# Tuning an antibody Fv against a PIN domain protein

Our target was a PIN domain-containing protein from the TACK group of archaea: MLLESDVFIAYMKKEDWLKKVATAIIDAVEKGRLRPVQASTEVFHELYYVFSDYAPLQTIMANEAKIATIKNLNYIAPEYITYLTALSIMDTYGITSIFDAIYAATALSANVPDHTIISTDEKYDFIKGLKRIDPQKLKI

Our starting binder was this antibody Fv: VH: QVQLKESGPGLVQPSQTLSLTCTVSGFSLTDDRVNWVRQATGRGLEWMGGVLLDGSAAYNSALKSRLTITRDTSKSQVFLKMHSLQSEDTATYYCARDIGPDRRYRSGADAWGQGTTVTVSS VL: DIQMTQSPASLSASLGETVTIECRASEDIYNKLAWYQQKPGKSPQLLIYNADTLETGVPSRFSGSGSGTQYSLKINSLQSEDVASYFCQHLKGIARTFGGGTKLELK

Backbone model:
């Protein structure tokens, strides 16, 4: 299963409606109670994109270093076919975020055999072949 | 519910230091930015500066030499201090929340205080 | 700092007309642009963020467009409650510079 950026954003914030759930998920991943769990390397790009308007670069670097050291979390780098698949997903389903489309394409790849994404974004429910689990409903 | 309220003196003499407080509720100062914006009567909005998520400050370069913005996260307060006031500093001063990062990429100042009027007069 | 140039400074229009307000940035701001409405005696209110996304509760007669350094706010079918001042603001990086504003009045 693939963790989407909303889990990481919530995990990094001090007060977020999803904070307790995101923290519990990351703890379960690190302790091996939830596996296999993967994320896209595009999460680091999206976190920079999102946070660059709110924090100095050194703060962003520290936060991304923390996420990079989450134990038992495997990162998948997109290949060129991932980007082409993401554009097809955007066109077919009217998805406007390239990041969301890359996560969907990654979750549909052979690298994520269960084709499952962990996300609060209901837009993933429309994508053929993709299963979404709400982080709040994830059994851990 | 998100709320912001400015407080401070309404009248200040030239060359004195302005001190304003923005008291916030409904969000954490570590999750969202707070900006100071002023508006002279009949004029446009001027971004003065703000506090970033890590507590560091950003400033309008035109005001930076006489402006200090700080916060106290435990009191949910943001402070503005501006030195060497002149009559041109007479304005309504607002604090506003700048929406922090989320998965929807929302941005902008979605909540504003009612503003506090500061008159610089001898 | 990124400079924001807004035009026109003032605009008179009749009910039912379509009006357009322009905003130009001194460099590419990657659609990190907001539009605000300020009615007389009131605090500003967010209308549009990310150049083209309506804030919740904003009437659909408002629309934003543009990219790069050029952005526009469009008001279709002008109504009396639209009499206000309008401001653009960039949100690229740490600064939050406003445009000079446009005062909209009815003829």

The site combined an acidic patch, formed by target E4, D6, E46 and D100, with a helix carrying Y49, V50 and F51 that ran into a loop from D53 to P56. Another target loop presented K13, K14 and E15. The heavy chain made most of the contacts, while the light chain gathered around target D53.

All structures and binding effects here were estimated by computation, and none was tested in an experiment. Each mutant was compared with the parent sequence, meaning the best design up to that point. Residues were numbered sequentially along each chain, without an antibody numbering scheme.

## 1. Heavy T30→D

Heavy T30→D, in CDR-H1, was predicted to be beneficial. The threonine had rested against target K14. Aspartate kept that contact and added a salt bridge to the lysine, so charge pairing was the likely source of the gain. The mutation was carried forward.

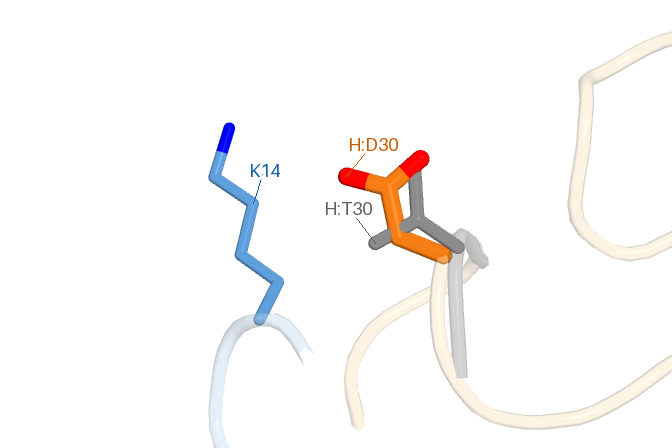
Heavy T30→D beside target K14, with the old side chain in gray, the new one in orange and the target in blue. Here and below, any dashes link polar atoms that lie close in one sampled model; the text goes by what most predictions agree on, which may be fewer bonds.

## 2. Heavy R103→K

In CDR-H3, heavy R103→K was predicted to be advantageous, and it joined the parent sequence. Arginine had formed salt bridges with target E4 and D100 and touched D6. Lysine retained these, added a salt bridge to E46 and a hydrogen bond to S5, and lay against I9 and E46, although heavy Y105 lost its packing with E46. The slimmer side chain may have fitted this acidic patch more easily than arginine's broad guanidinium group.

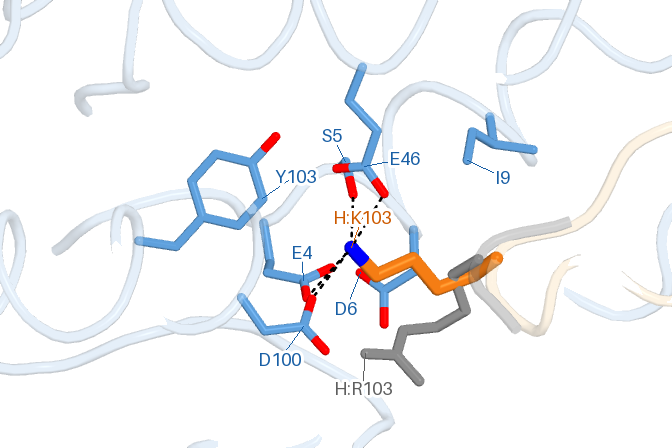
Heavy R103→K among target E4, S5, D6, I9, E46 and D100.

## 3. Heavy Y105→K

A lysine further along the same loop, heavy Y105→K, was predicted to be damaging. Tyrosine had hydrogen-bonded to target E46 while leaning on Y49 and V50, whereas lysine found no lasting partner. Even near acidic residues, a positive charge apparently could not replace the ring and its hydroxyl. The tyrosine stayed.

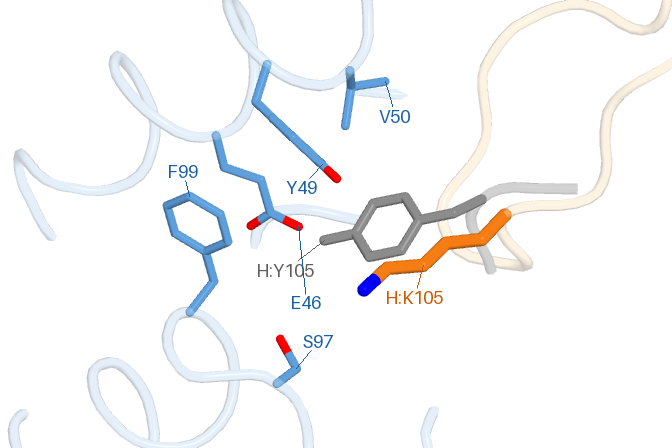
Heavy Y105→K near target E46, Y49 and V50.

## 4. Heavy S28→F and Y105→I

Together, heavy S28→F and Y105→I were predicted to be strongly deleterious, and neither was kept. In CDR-H1, phenylalanine touched target E15 as serine had, and heavy D31 also came against E15. Isoleucine still reached target Y49 but lost V50 and the hydrogen bond to E46. Losing the tyrosine was a plausible cause, though the phenylalanine's share could not be separated out.

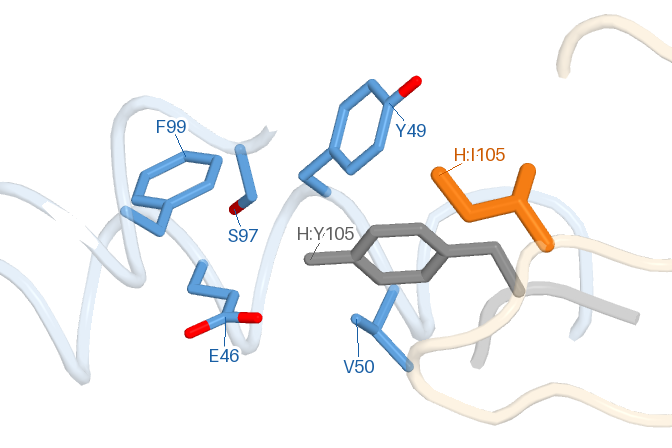
Heavy Y105→I with target E46, Y49 and V50.

## 5. Heavy K103→S

Heavy K103→S was predicted to be neutral, and the parent sequence kept its lysine. Serine touched only target D6, giving up the salt bridges to E4, E46 and D100 and the hydrogen bond to S5. The contacts did not explain why this cost so little. Perhaps the earlier gain here owed more to removing arginine than to lysine's added bonds.

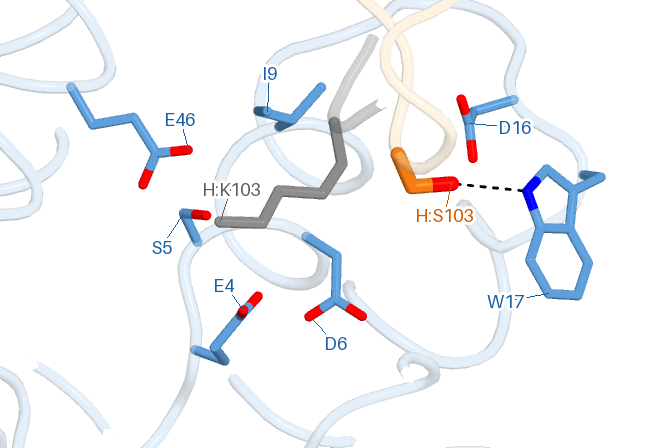
Heavy K103→S facing target E4, S5, D6, I9 and E46.

## 6. Heavy D31→F and K103→L

The pairing of heavy D31→F with K103→L was predicted to be severely damaging. In the parent sequence, heavy D31 of CDR-H1 lay against target K13 and K14 and hydrogen-bonded to the backbone of K14 and E15, while heavy K103 occupied the acidic patch. The mutant could not be placed reliably on the target, so its contacts were unknown. Hydrophobic groups probably suited these polar surroundings poorly, but neither mutation could be blamed alone. Both were dropped.

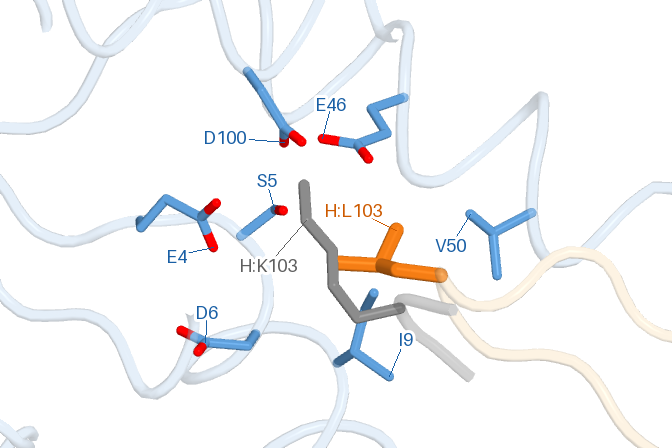
Heavy K103→L with target E4, D6, I9, E46 and D100.

## 7. Heavy L52→V

In CDR-H2, heavy L52→V was predicted to be deleterious and was set aside. Leucine had covered target Y54 and A55, while valine met only P56. The shorter, beta-branched side chain seemed unable to maintain the hydrophobic contact with Y54.

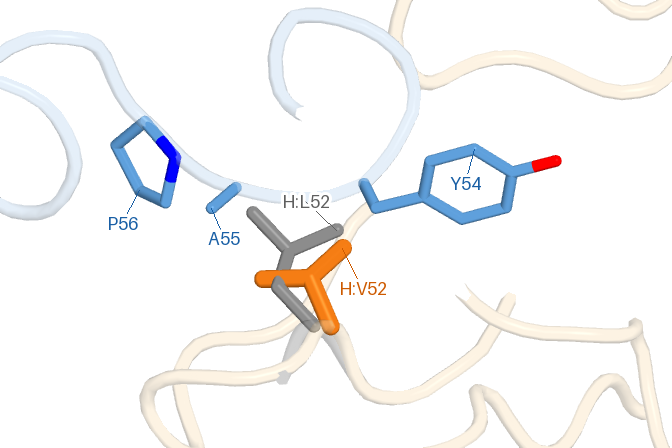
Heavy L52→V beside target Y54, A55 and P56.

## 8. Heavy P101→L

Back in CDR-H3, heavy P101→L was predicted to be highly damaging. Like proline, leucine sat against target V50, F51 and Y54, and its backbone hydrogen-bonded to K13. The mutant even gained packing between heavy D98 and target Y54, and between heavy Y105 and target E46. The contacts thus offered no explanation, but proline's restraint on the backbone may have mattered. The parent sequence stood.

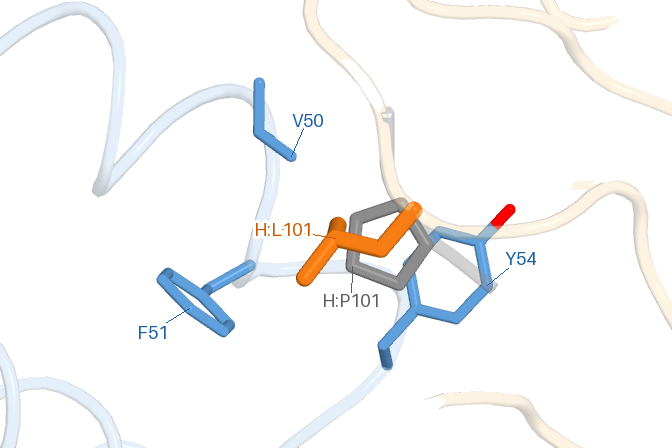
Heavy P101→L against target V50, F51 and Y54.

## 9. Heavy P101→I

Heavy P101→I was predicted to be strongly deleterious and was discarded. Isoleucine preserved proline's contacts, the same additions appeared at heavy D98 and Y105, and heavy L52 reached target P56. Hydrophobic character alone looked insufficient here, which again suggested a need for proline's ring.

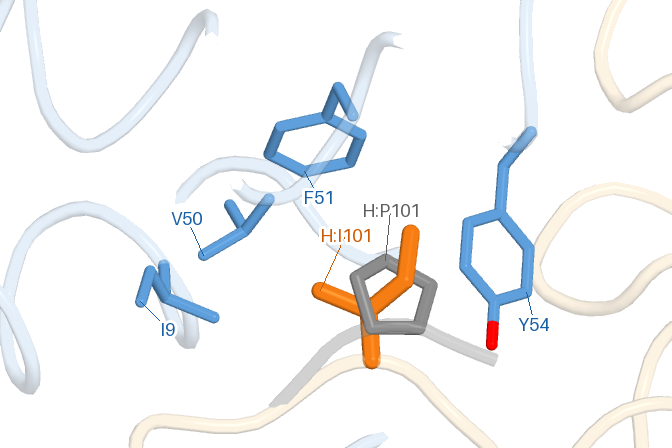
Heavy P101→I near target I9, V50, F51 and Y54.

## 10. Heavy L52→W

The mutant carrying heavy L52→W was predicted to suffer severe damage to binding. Where leucine had touched target Y54 and A55, tryptophan spread from D53 to P56, but heavy D54 lost its packing against target T59. The bulky ring may have disturbed how CDR-H2 was seated. Leucine, favored over both a smaller and a larger residue, remained.

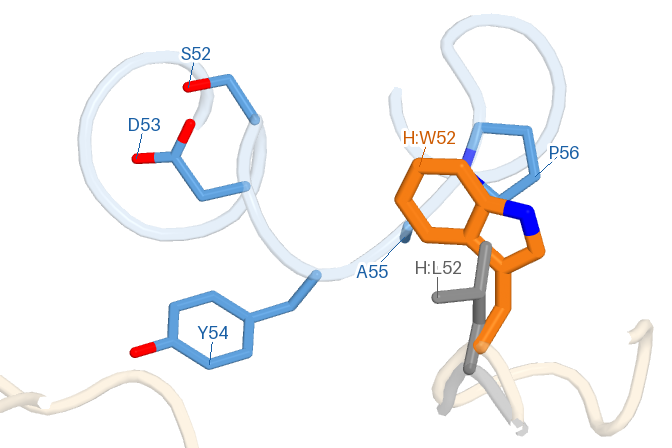
Heavy L52→W along target S52, D53, Y54, A55 and P56.

## 11. Heavy F27→W

Enlarging a CDR-H1 ring through heavy F27→W was predicted to be deleterious. Phenylalanine had only grazed target E15, and tryptophan made no persistent contact. Heavy D31 gained packing with target E15, while heavy L52 lost it with Y54. The harm was probably indirect, passed on through the arrangement of the loops, and the mutation was not kept.

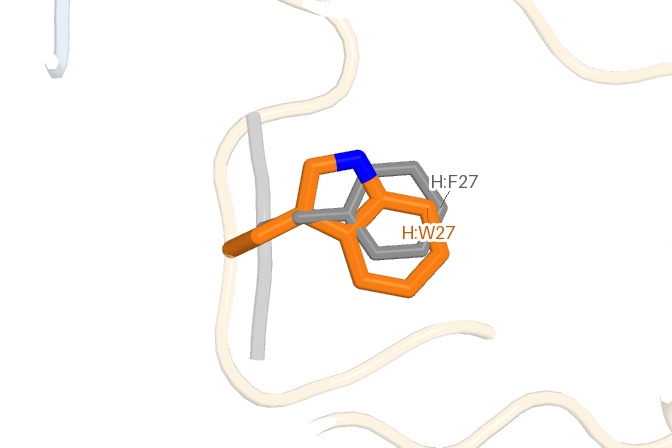
Heavy F27→W, with no target residue near enough to be drawn.

## 12. Heavy G100→P

Heavy G100→P, in CDR-H3, was predicted to be advantageous. Both glycine and proline merely brushed target Y54, and the changes came elsewhere. Heavy L52 met target P56, heavy Y105 settled against E46, and the backbone of heavy R106 hydrogen-bonded to Y54. Replacing a flexible glycine may have held the loop in a shape suited to the site. This mutant became the parent sequence.

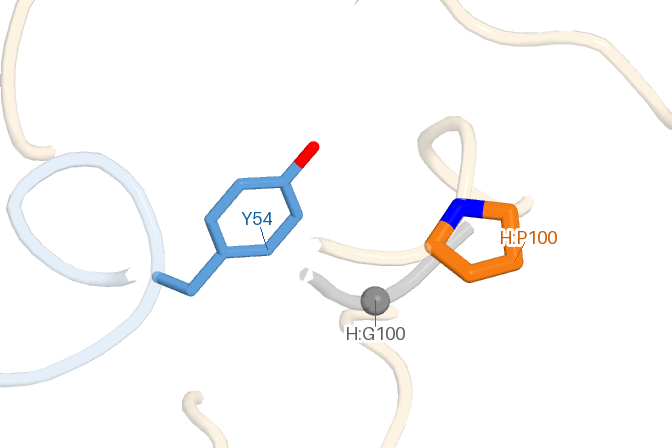
Heavy G100→P next to target Y54.

## 13. Heavy P101→S

At the neighboring position, heavy P101→S was predicted to be highly deleterious. Serine maintained the backbone hydrogen bond to target K13 and the contacts with V50, F51 and Y54, although heavy L52 lost touch with A55. A small polar residue had now fared poorly alongside the larger hydrophobic ones, which pointed to backbone geometry more than size. Proline was retained.

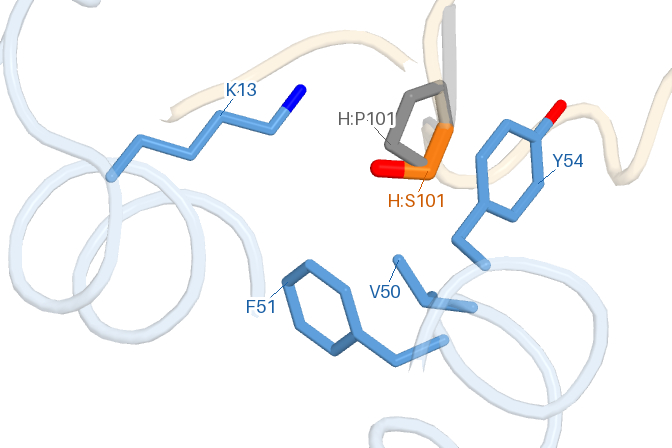
Heavy P101→S with target K13, V50, F51 and Y54.

## 14. Heavy D30→T and K103→P

Combining the reversion heavy D30→T with K103→P was predicted to be very damaging, so the parent sequence was unchanged. Threonine still touched target K14 and removed a negative charge near E15, but gave up the salt bridge. Proline touched only target I9 and made none of lysine's polar bonds. Since serine had been tolerated without those bonds, proline may have strained the loop, adding to the likely cost of the reversion.

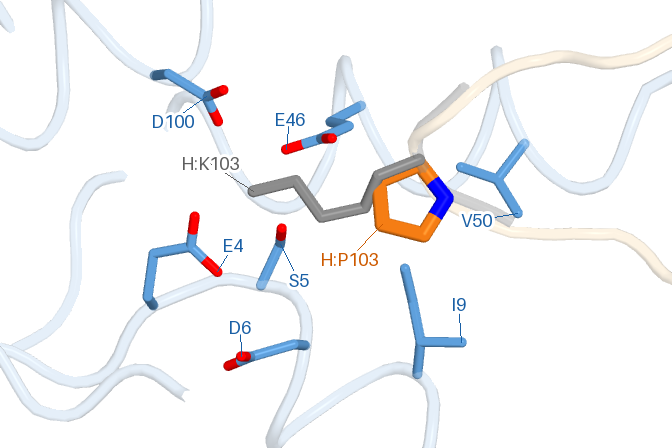
Heavy K103→P among target E4, D6, I9, E46 and D100.

## 15. Heavy I99→F and R106→K

Heavy I99→F and R106→K, both in CDR-H3, were jointly predicted to be beneficial and were carried forward. Phenylalanine kept isoleucine's backbone hydrogen bond to target Y54, while lysine lost arginine's and only skimmed that residue. Heavy D31 gained contact with target E15, and heavy L52 lost A55. These shifts did not account for the improvement, and neither mutation could be credited separately.

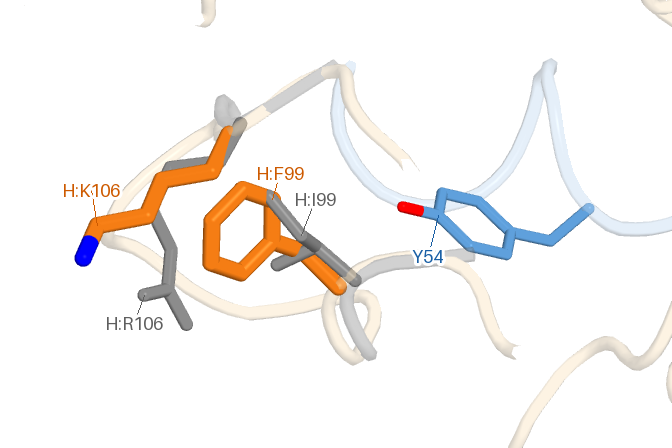
Heavy I99→F and R106→K around target Y54.

## The resulting design and what this target favored

The best design overall had this sequence: VH: QVQLKESGPGLVQPSQTLSLTCTVSGFSLDDDRVNWVRQATGRGLEWMGGVLLDGSAAYNSALKSRLTITRDTSKSQVFLKMHSLQSEDTATYYCARDFPPDKRYKSGADAWGQGTTVTVSS VL: DIQMTQSPASLSASLGETVTIECRASEDIYNKLAWYQQKPGKSPQLLIYNADTLETGVPSRFSGSGSGTQYSLKINSLQSEDVASYFCQHLKGIARTFGGGTKLELK

It carried heavy T30→D, I99→F, G100→P, R103→K and R106→K, a set predicted to be strongly advantageous over the starting Fv, and its interface was modeled with confidence.

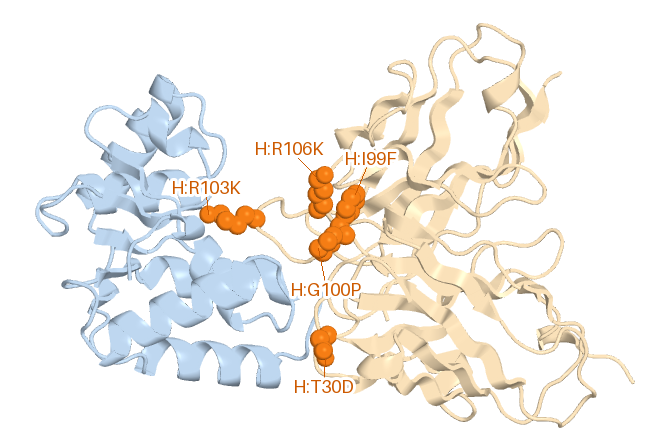
The whole final complex, with the target in pale blue, the binder in pale orange and the side chains that differ from the start as orange spheres.

The predictions favored a binder built around the target's D53 to P56 loop. Target D53 was held by a salt bridge from light K32 and by hydrogen bonds from light G93, light R96 and heavy R33. The backbones of heavy L53 and F99 bonded to target Y54, and heavy D54 reached P56 and T59. Of these positions, only heavy 99 was varied. Alongside them, heavy 52 did best with a medium-sized leucine.

In CDR-H3, the models preferred prolines at heavy 100 and 101, the latter against target V50, F51 and Y54, and a tyrosine at heavy 105 spanning E46, Y49 and V50. Lysine at heavy 103 suited the acidic patch, though serine did about as well, and heavy F99 and K106 were supported only as a pair. In CDR-H1, aspartates at heavy 30 and 31 faced the target's K13 to E15 loop, although in the final model heavy D30 touched K14 without the earlier salt bridge and sat close to the like-charged E15.

The predictions argued against replacing heavy P101 or Y105, resizing heavy L52 or enlarging heavy F27, and against the double mutants that put leucine or proline at heavy 103. Extra contacts alone were a poor guide, and the favored side chains were those that appeared to fit their space and preserve the shape of the loops.